The target is the KEOPS complex Pcc1-like subunit from Ignisphaera aggregans.

Target sequence: MNVVNTLSNKADLVLNLSGDECNMTEIIYNSIFAEVINPANVGKIITKITLDNCSIKIHVEADTISHLRAFLNSILYLINTSIGIIKIGKEFKQSQTQK

Starting nanobody sequence: QVQLVESGGGLVQAGGSLRLSCAASGFTLSGGDVHWYRQAPGKEREWVAAILADRNLTHYADSVKGRFTISRDNAKNTVYLQMNSLKPEDTAVYYCNVLVLTSSGRIEEYWGQGTQVTVSA

All structures and binding effects described here come from computation, not experiment.

## Variant 1: H35F

His35, in the binder's CDR1, rests against target Ile37. What does H35F do?

Prediction: The change is predicted to diminish binding, and the complex cannot be placed reliably. Phenylalanine is larger than histidine and lacks its polar nitrogens, so it may fit poorly despite the hydrophobic neighbour. The starting design remains the baseline.

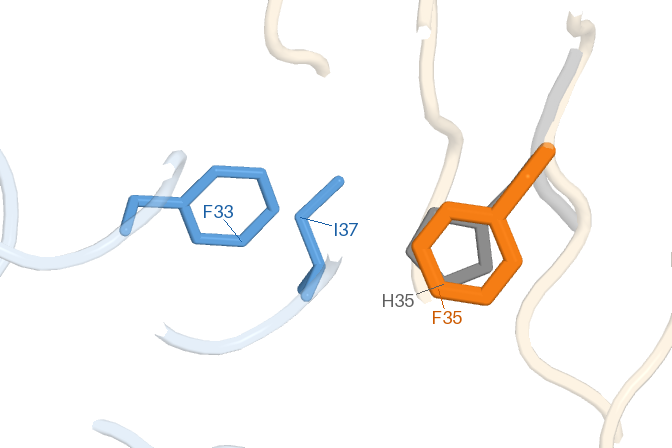
H35F beside target Phe33 and Ile37, with the old side chain in gray, the new one in orange and target residues in blue. Each close-up shows one of several predicted models, with close polar atoms joined by dashes; the discussion ignores those that don't recur across predictions.

## Variant 2: I107K

Ile107 in CDR3 lies against target Ile46, His59 and Glu61, while its backbone hydrogen-bonds to target Asn5 and Glu61. How does I107K fare?

Prediction: Predicted affinity falls sharply, and no trustworthy binding mode emerges. Lysine could in principle pair with the glutamate, but burying a charge and losing isoleucine's fit against the target's strands probably cost more.

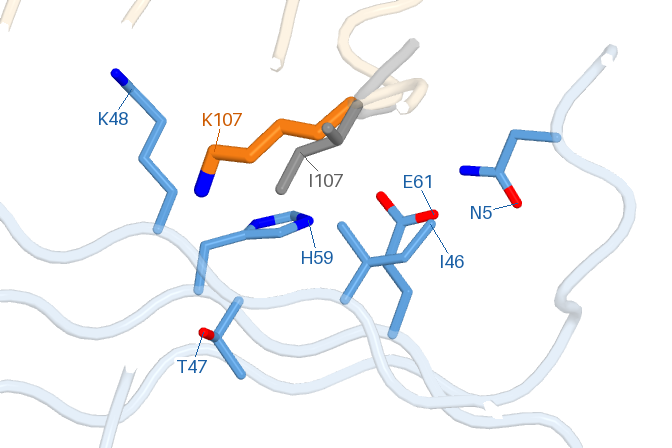
I107K overlaid on the baseline pose, near target Ile46, His59 and Glu61.

## Variant 3: L99A

Leu99 in CDR3 also contacts target Ile46. What happens when L99A shortens it?

Prediction: Predicted binding is much weaker, with the binder's position left uncertain. Alanine's methyl group is probably too short to reach the target strand.

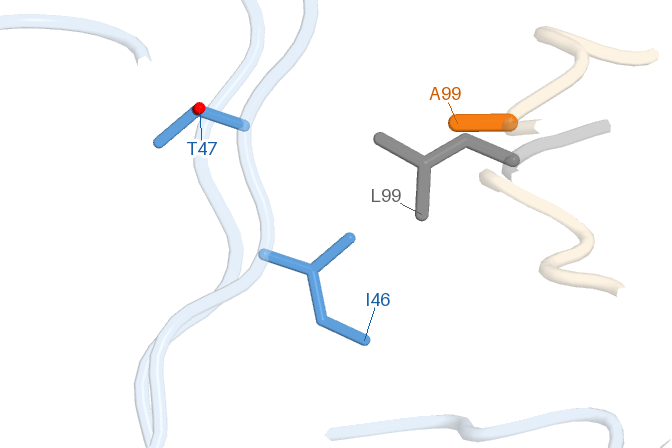
L99A with target Ile46 and Thr47.

## Variant 4: L52G+Y110V

Leu52 in CDR2 leans on target Phe33, and Tyr110 in CDR3 grazes target Met1 and Asn2. What follows from L52G+Y110V?

Prediction: The pair is predicted to be highly damaging, and it yields no dependable structure of the complex. Both changes remove bulk and glycine adds flexibility, but the loss cannot be assigned to either one.

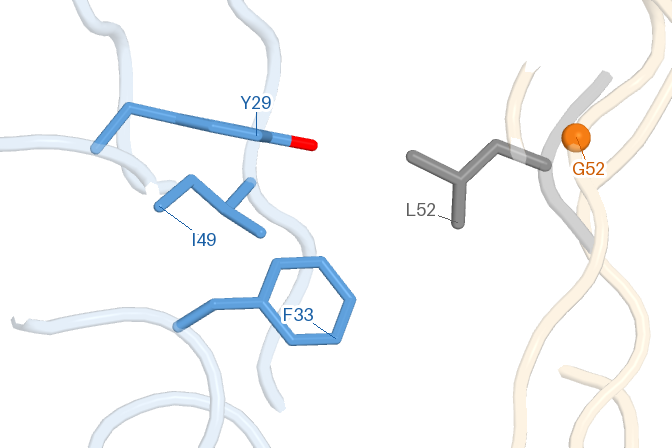
L52G overlaid on the baseline pose, near target Tyr29, Phe33 and Ile49.

## Variant 5: A50N+R106Q

Ala50 in CDR2 touches target Phe33. Arg106 in CDR3 forms a salt bridge with target Glu61 and a hydrogen bond to the backbone of target Leu7. What is the effect of A50N+R106Q?

Prediction: Predicted affinity falls steeply, and the new contacts cannot be established. Glutamine cannot keep the salt bridge, and asparagine brings a larger, polar group toward an aromatic ring. Either or both could be responsible.

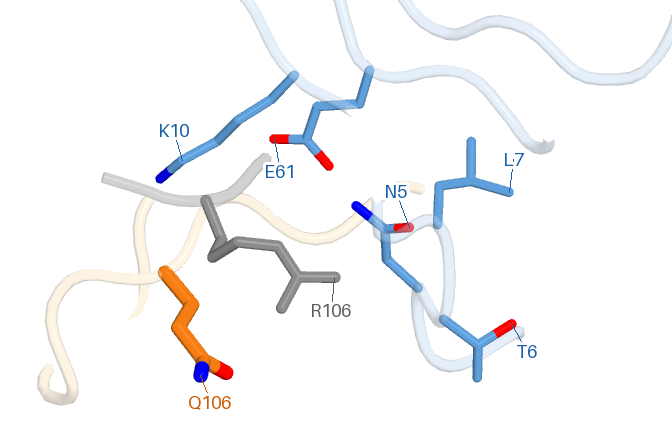
R106Q overlaid on the baseline pose, near target Leu7, Lys10 and Glu61.

## Variant 6: L52W

Binder Leu52 meets Phe33 on a target helix. What if L52W puts an aromatic side chain there?

Prediction: This is predicted to diminish binding greatly, leaving no clear docking arrangement. Tryptophan may simply be too bulky for the space between CDR2 and the helix.

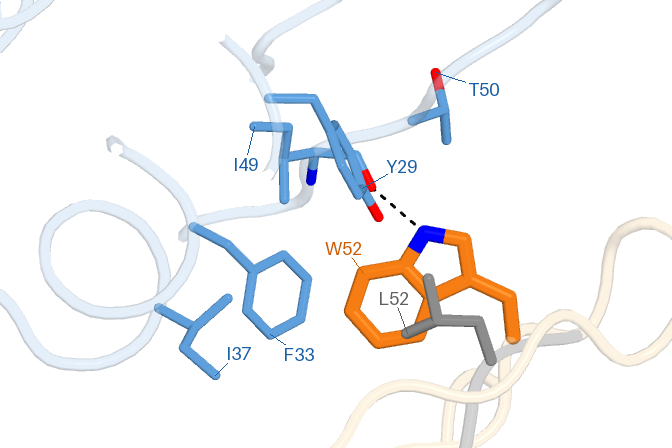
L52W with target Tyr29, Phe33, Ile37 and Ile49.

## Variant 7: I107T

Binder Ile107 covers target Ile46, His59 and Glu61. How does I107T, which keeps a branched side chain, compare with the baseline?

Prediction: Predicted binding is weaker, and the pose is uncertain. The loss is milder than with lysine, perhaps because threonine retains part of isoleucine's shape, though with less nonpolar surface.

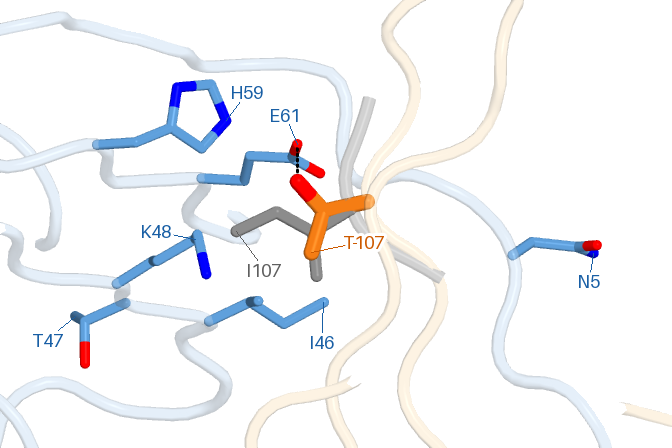
I107T with target Ile46, His59 and Glu61.

## Variant 8: H59F+G105Q

The binder's own His59, in CDR2, sits against target Tyr29 and Phe33 and hydrogen-bonds to that tyrosine. Gly105 in CDR3 only brushes target Lys10, His59 and Glu61. What does H59F+G105Q bring?

Prediction: A large fall in predicted affinity follows, without a reliable model of the interface. Phenylalanine cannot make histidine's hydrogen bond, and glutamine may strain the CDR3 loop, but the two effects cannot be separated.

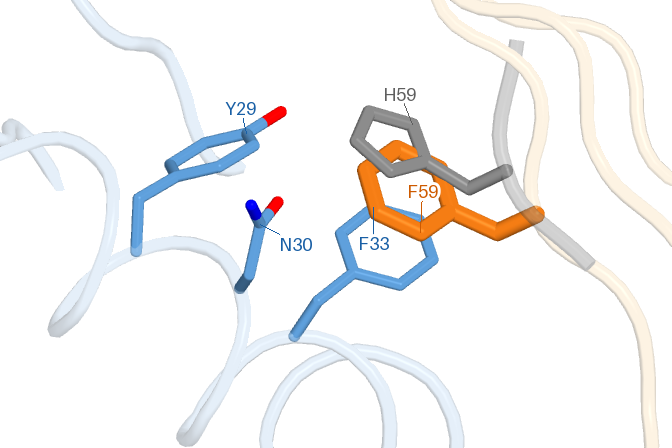
Binder change H59F with target Tyr29, Asn30 and Phe33.

## Variant 9: R55L+E109L

Arg55 in CDR2 hydrogen-bonds to the backbone of target Leu51, and Glu109 in CDR3 rests on target Ile46. How does R55L+E109L turn out?

Prediction: Together the changes are predicted to be severely damaging, and the binder finds no convincing position. Losing arginine's hydrogen bond may contribute, as may placing greasy side chains where they could face water.

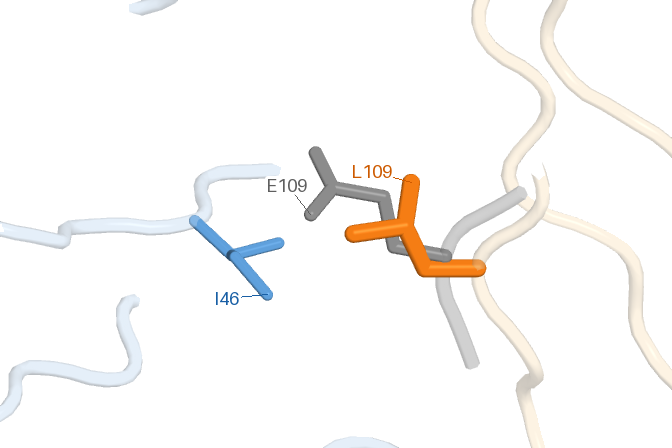
E109L overlaid on the baseline pose, next to target Ile46.

## Variant 10: L99R

Binder Leu99 makes a nonpolar contact with target Ile46. What happens when L99R introduces a long, charged side chain?

Prediction: The change is predicted to boost binding, and it enters the baseline. Arg99 hydrogen-bonds to the backbones of target Ile37 and Thr47, and binder Ile107 gains contact with Thr47. Arginine probably helps by reaching carbonyl oxygens on both helix and strand, which neither leucine's side chain nor alanine's can bond to.

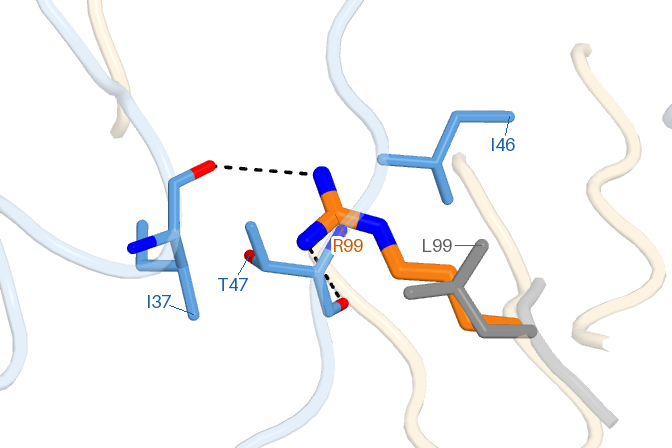
L99R with target Ile37, Ile46 and Thr47.

## Variant 11: L52A

With Arg99 in place, binder Leu52 still presses on target Phe33. What does L52A do?

Prediction: Predicted affinity rises, so the baseline now carries L52A+L99R. Ala52 only skims target Tyr29 and Phe33, but binder Asp54 gains contact with target Thr50 and Leu51. It also bonds to the Leu51 backbone, which binder Arg55 releases, while framework Tyr37 loses its contacts with target Ile37 and Asn38. A smaller residue seems to let CDR2 settle against the target strand.

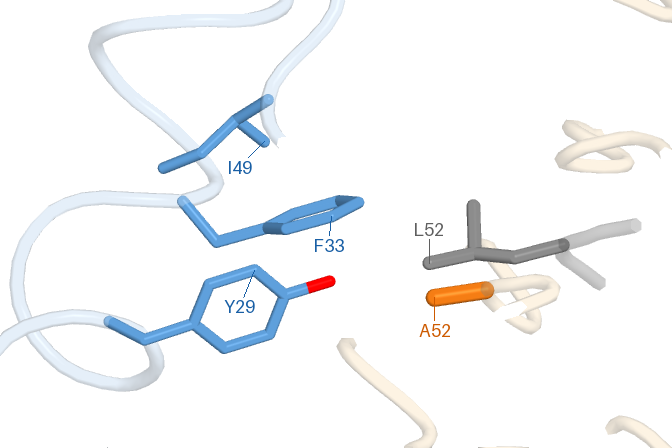
L52A with target Tyr29, Phe33 and Ile49.

## Variant 12: R99G+Y110I

In this baseline, binder Arg99 bonds to the backbone of target Thr47, and binder Tyr110 just reaches target Asn2. What comes of R99G+Y110I?

Prediction: Predicted binding is far weaker, and the variant is dropped. Gly99 scarcely meets target Lys48, and Ile110 has no lasting contact. The binder shifts, gaining CDR2 contacts with target Tyr29 and Phe33 but losing others, including the salt bridge from its Asp33 to target Lys48. Losing arginine's reach would fit the earlier results at position 99, although Y110I may contribute.

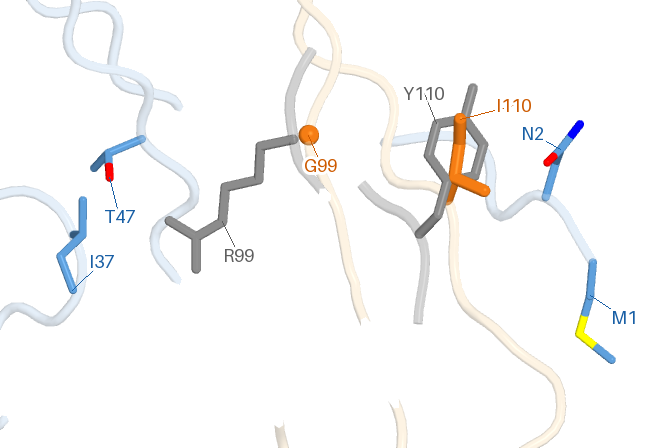
R99G+Y110I with target Met1, Asn2, Ile37 and Thr47.

## Variant 13: A52G+Y110R

Binder Ala52 lightly touches target Tyr29 and Phe33, and binder Tyr110 grazes target Asn2. How does A52G+Y110R fare?

Prediction: The pair is predicted to be advantageous, and both changes join Arg99 in the baseline. Gly52 only brushes target Phe33, and Arg110 holds no consistent contact. In CDR1, the Gly31 backbone now bonds to target Lys48, and Asp33 settles against target Ile37 and Lys48. Binder His35 and Ala50 leave target Phe33, and framework Trp47 leaves target Ala34.

Less bulk at position 52 may let CDR1 come closer, but neither change is isolated. Glycine was also part of the unfavorable L52G+Y110V, so the residues at binder positions 99 and 110 may matter to its outcome.

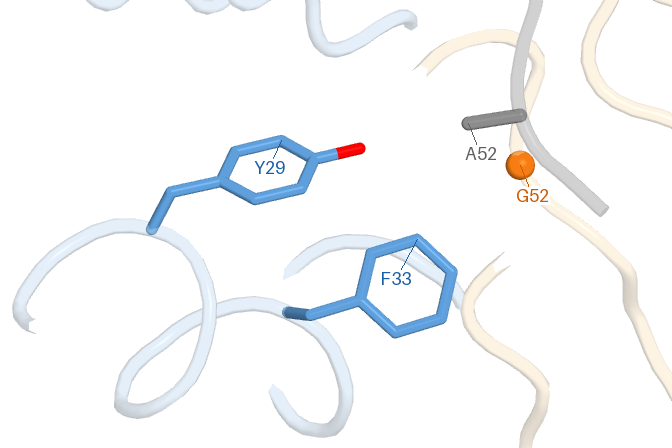
A52G with target Tyr29 and Phe33.

## Variant 14: L57T

Leu57 in CDR2 lies along target Tyr29, Asn30 and Phe33. What is the effect of L57T?

Prediction: Predicted affinity falls, and leucine stays. Thr57 touches the same residues, but binder Asp33 moves toward target Phe33 and Ile49, and both it and binder Gly31 lose their bonds to target Lys48. The shorter, more polar side chain may cover the helix less well and alter how CDR1 is seated.

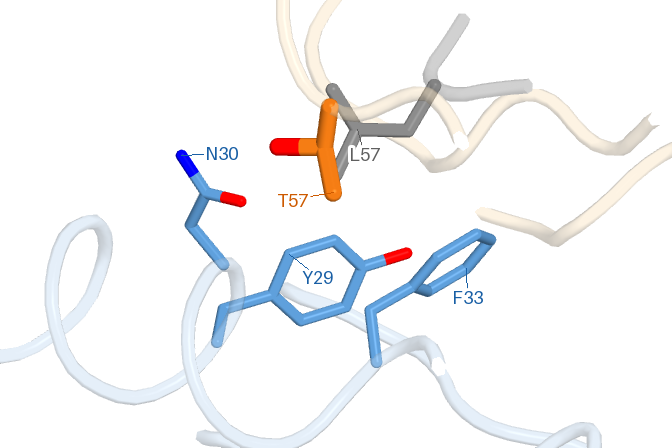
L57T with target Tyr29, Asn30 and Phe33.

## Variant 15: G52L

Binder Gly52 has only a faint contact with target Phe33. What if G52L restores the starting residue?

Prediction: The reversal is predicted to diminish binding sharply. Leu52 rests on target Phe33 again, as do binder Trp47 and Ala50, but the nanobody moves. Its Gly31 loses the bond to target Lys48, and its Asp33 no longer fits against target Ile37 and Lys48. This suggests that bulk at position 52 holds CDR1 away from more valuable contacts.

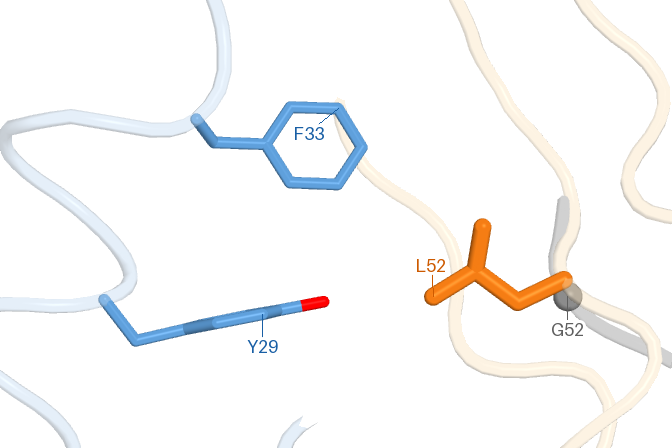
G52L near target Tyr29 and Phe33, with the old binder overlaid on the new pose.

## Variant 16: D33N

Asp33 in CDR1 touches target Ile37 and Lys48, forms a salt bridge with that lysine and bonds to the backbone of target Ile49. How does the similarly shaped D33N compare?

Prediction: Predicted binding is much weaker. Asn33 keeps contact with target Ile37 and bonds instead to the backbone of target Thr47. The salt bridge is gone, and binder Leu101 also parts from target Lys48. The negative charge probably helps hold that lysine in place.

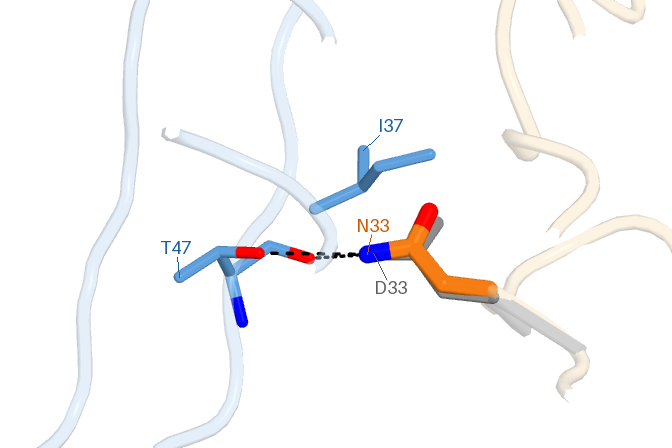
D33N near target Ile37 and Thr47, with the old binder overlaid on the new pose.

## Variant 17: I107R

Binder Ile107 now spans target Ile46 to Lys48 and His59 to Glu61, with its backbone bonded to that glutamate. What does I107R do?

Prediction: It is predicted to be very damaging, and no reliable complex results. As with lysine, a possible charge pair apparently cannot replace a compact hydrophobic fit, and nearby target Lys48 may repel the arginine.

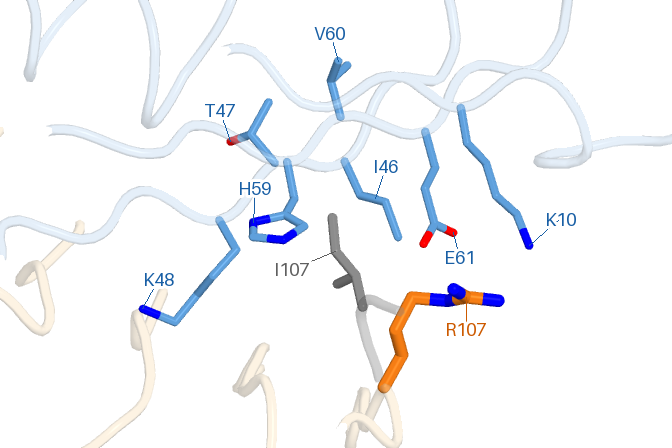
I107R overlaid on the baseline pose, near target Ile46, Lys48, His59 and Glu61.

## Variant 18: D33Y

Binder Asp33 engages target Ile37, Lys48 and the Ile49 backbone. What happens with D33Y?

Prediction: Predicted affinity falls a long way, and the binding mode is unresolved. Tyrosine removes the charge, as asparagine does, and its ring may also crowd the space between helix and strand.

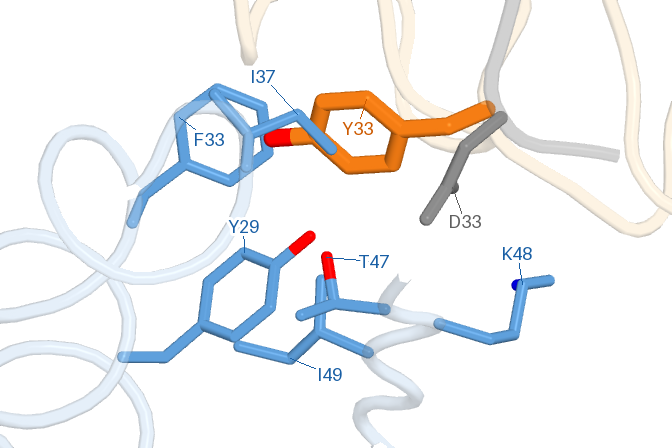
D33Y overlaid on the baseline pose, near target Phe33, Ile37, Lys48 and Ile49.

## Variant 19: D54L+I107Y

Asp54 in CDR2 touches target Leu51 and bonds to its backbone, while its own backbone bonds to target Tyr29. Binder Ile107 lies across the target strands bearing Ile46 and Glu61. What follows from D54L+I107Y?

Prediction: The combination is predicted to diminish binding greatly, leaving the new contacts unknown. Leucine offers no side-chain hydrogen bond and tyrosine may be too large for isoleucine's site, though their shares of the loss are unclear.

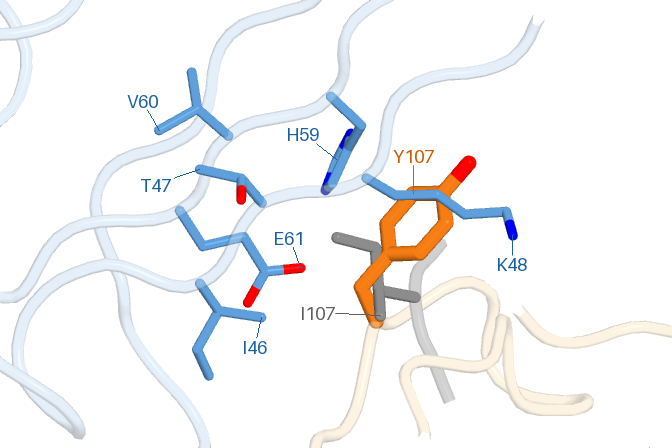
I107Y with target Ile46, Lys48, His59 and Glu61.

## The resulting design

The best design overall is variant 13, which differs from the start by L52G+L99R+Y110R. Its predicted binding is far stronger than the starting nanobody's, and its interface is modelled with confidence.

Final sequence: QVQLVESGGGLVQAGGSLRLSCAASGFTLSGGDVHWYRQAPGKEREWVAAIGADRNLTHYADSVKGRFTISRDNAKNTVYLQMNSLKPEDTAVYYCNVRVLTSSGRIEERWGQGTQVTVSA

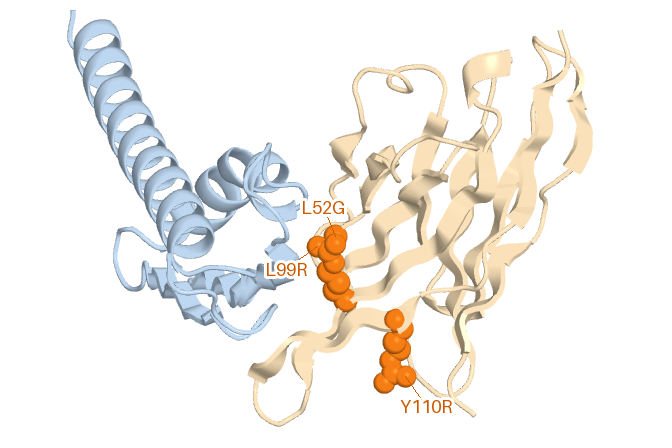
The whole final complex, with the target in pale blue, the binder in pale orange and side chains that differ from the start as orange spheres.

## What does this target want from a binder?

The predictions favor a binder that covers both the target helix around Tyr29, Phe33 and Ile37 and the neighbouring strands. On the strands, they favor a small acidic residue at binder position 33 to pair with target Lys48, and a branched hydrophobic one at binder position 107, where isoleucine outperforms threonine, lysine and arginine. At binder position 99 they favor arginine's long reach, although its backbone bonds vary between models and the final one shows only contact with target Ile46.

In CDR2, the predictions favor Leu57 against the helix and a very small residue at position 52, at least alongside binder Arg99. In the final model, binder Asp54 bonds to the target Leu51 backbone and binder Arg55 pairs with target Glu26. Neither is tested alone, and nor is binder Arg110.

On the binder, the predictions argue against bulk at position 52, loss of the charge at 33, a short side chain at 99, polar or positive replacements at 107, threonine at 57 and phenylalanine at 35. Extra contact with target Phe33 appears to be a poor trade when it loosens CDR1's hold on target Lys48.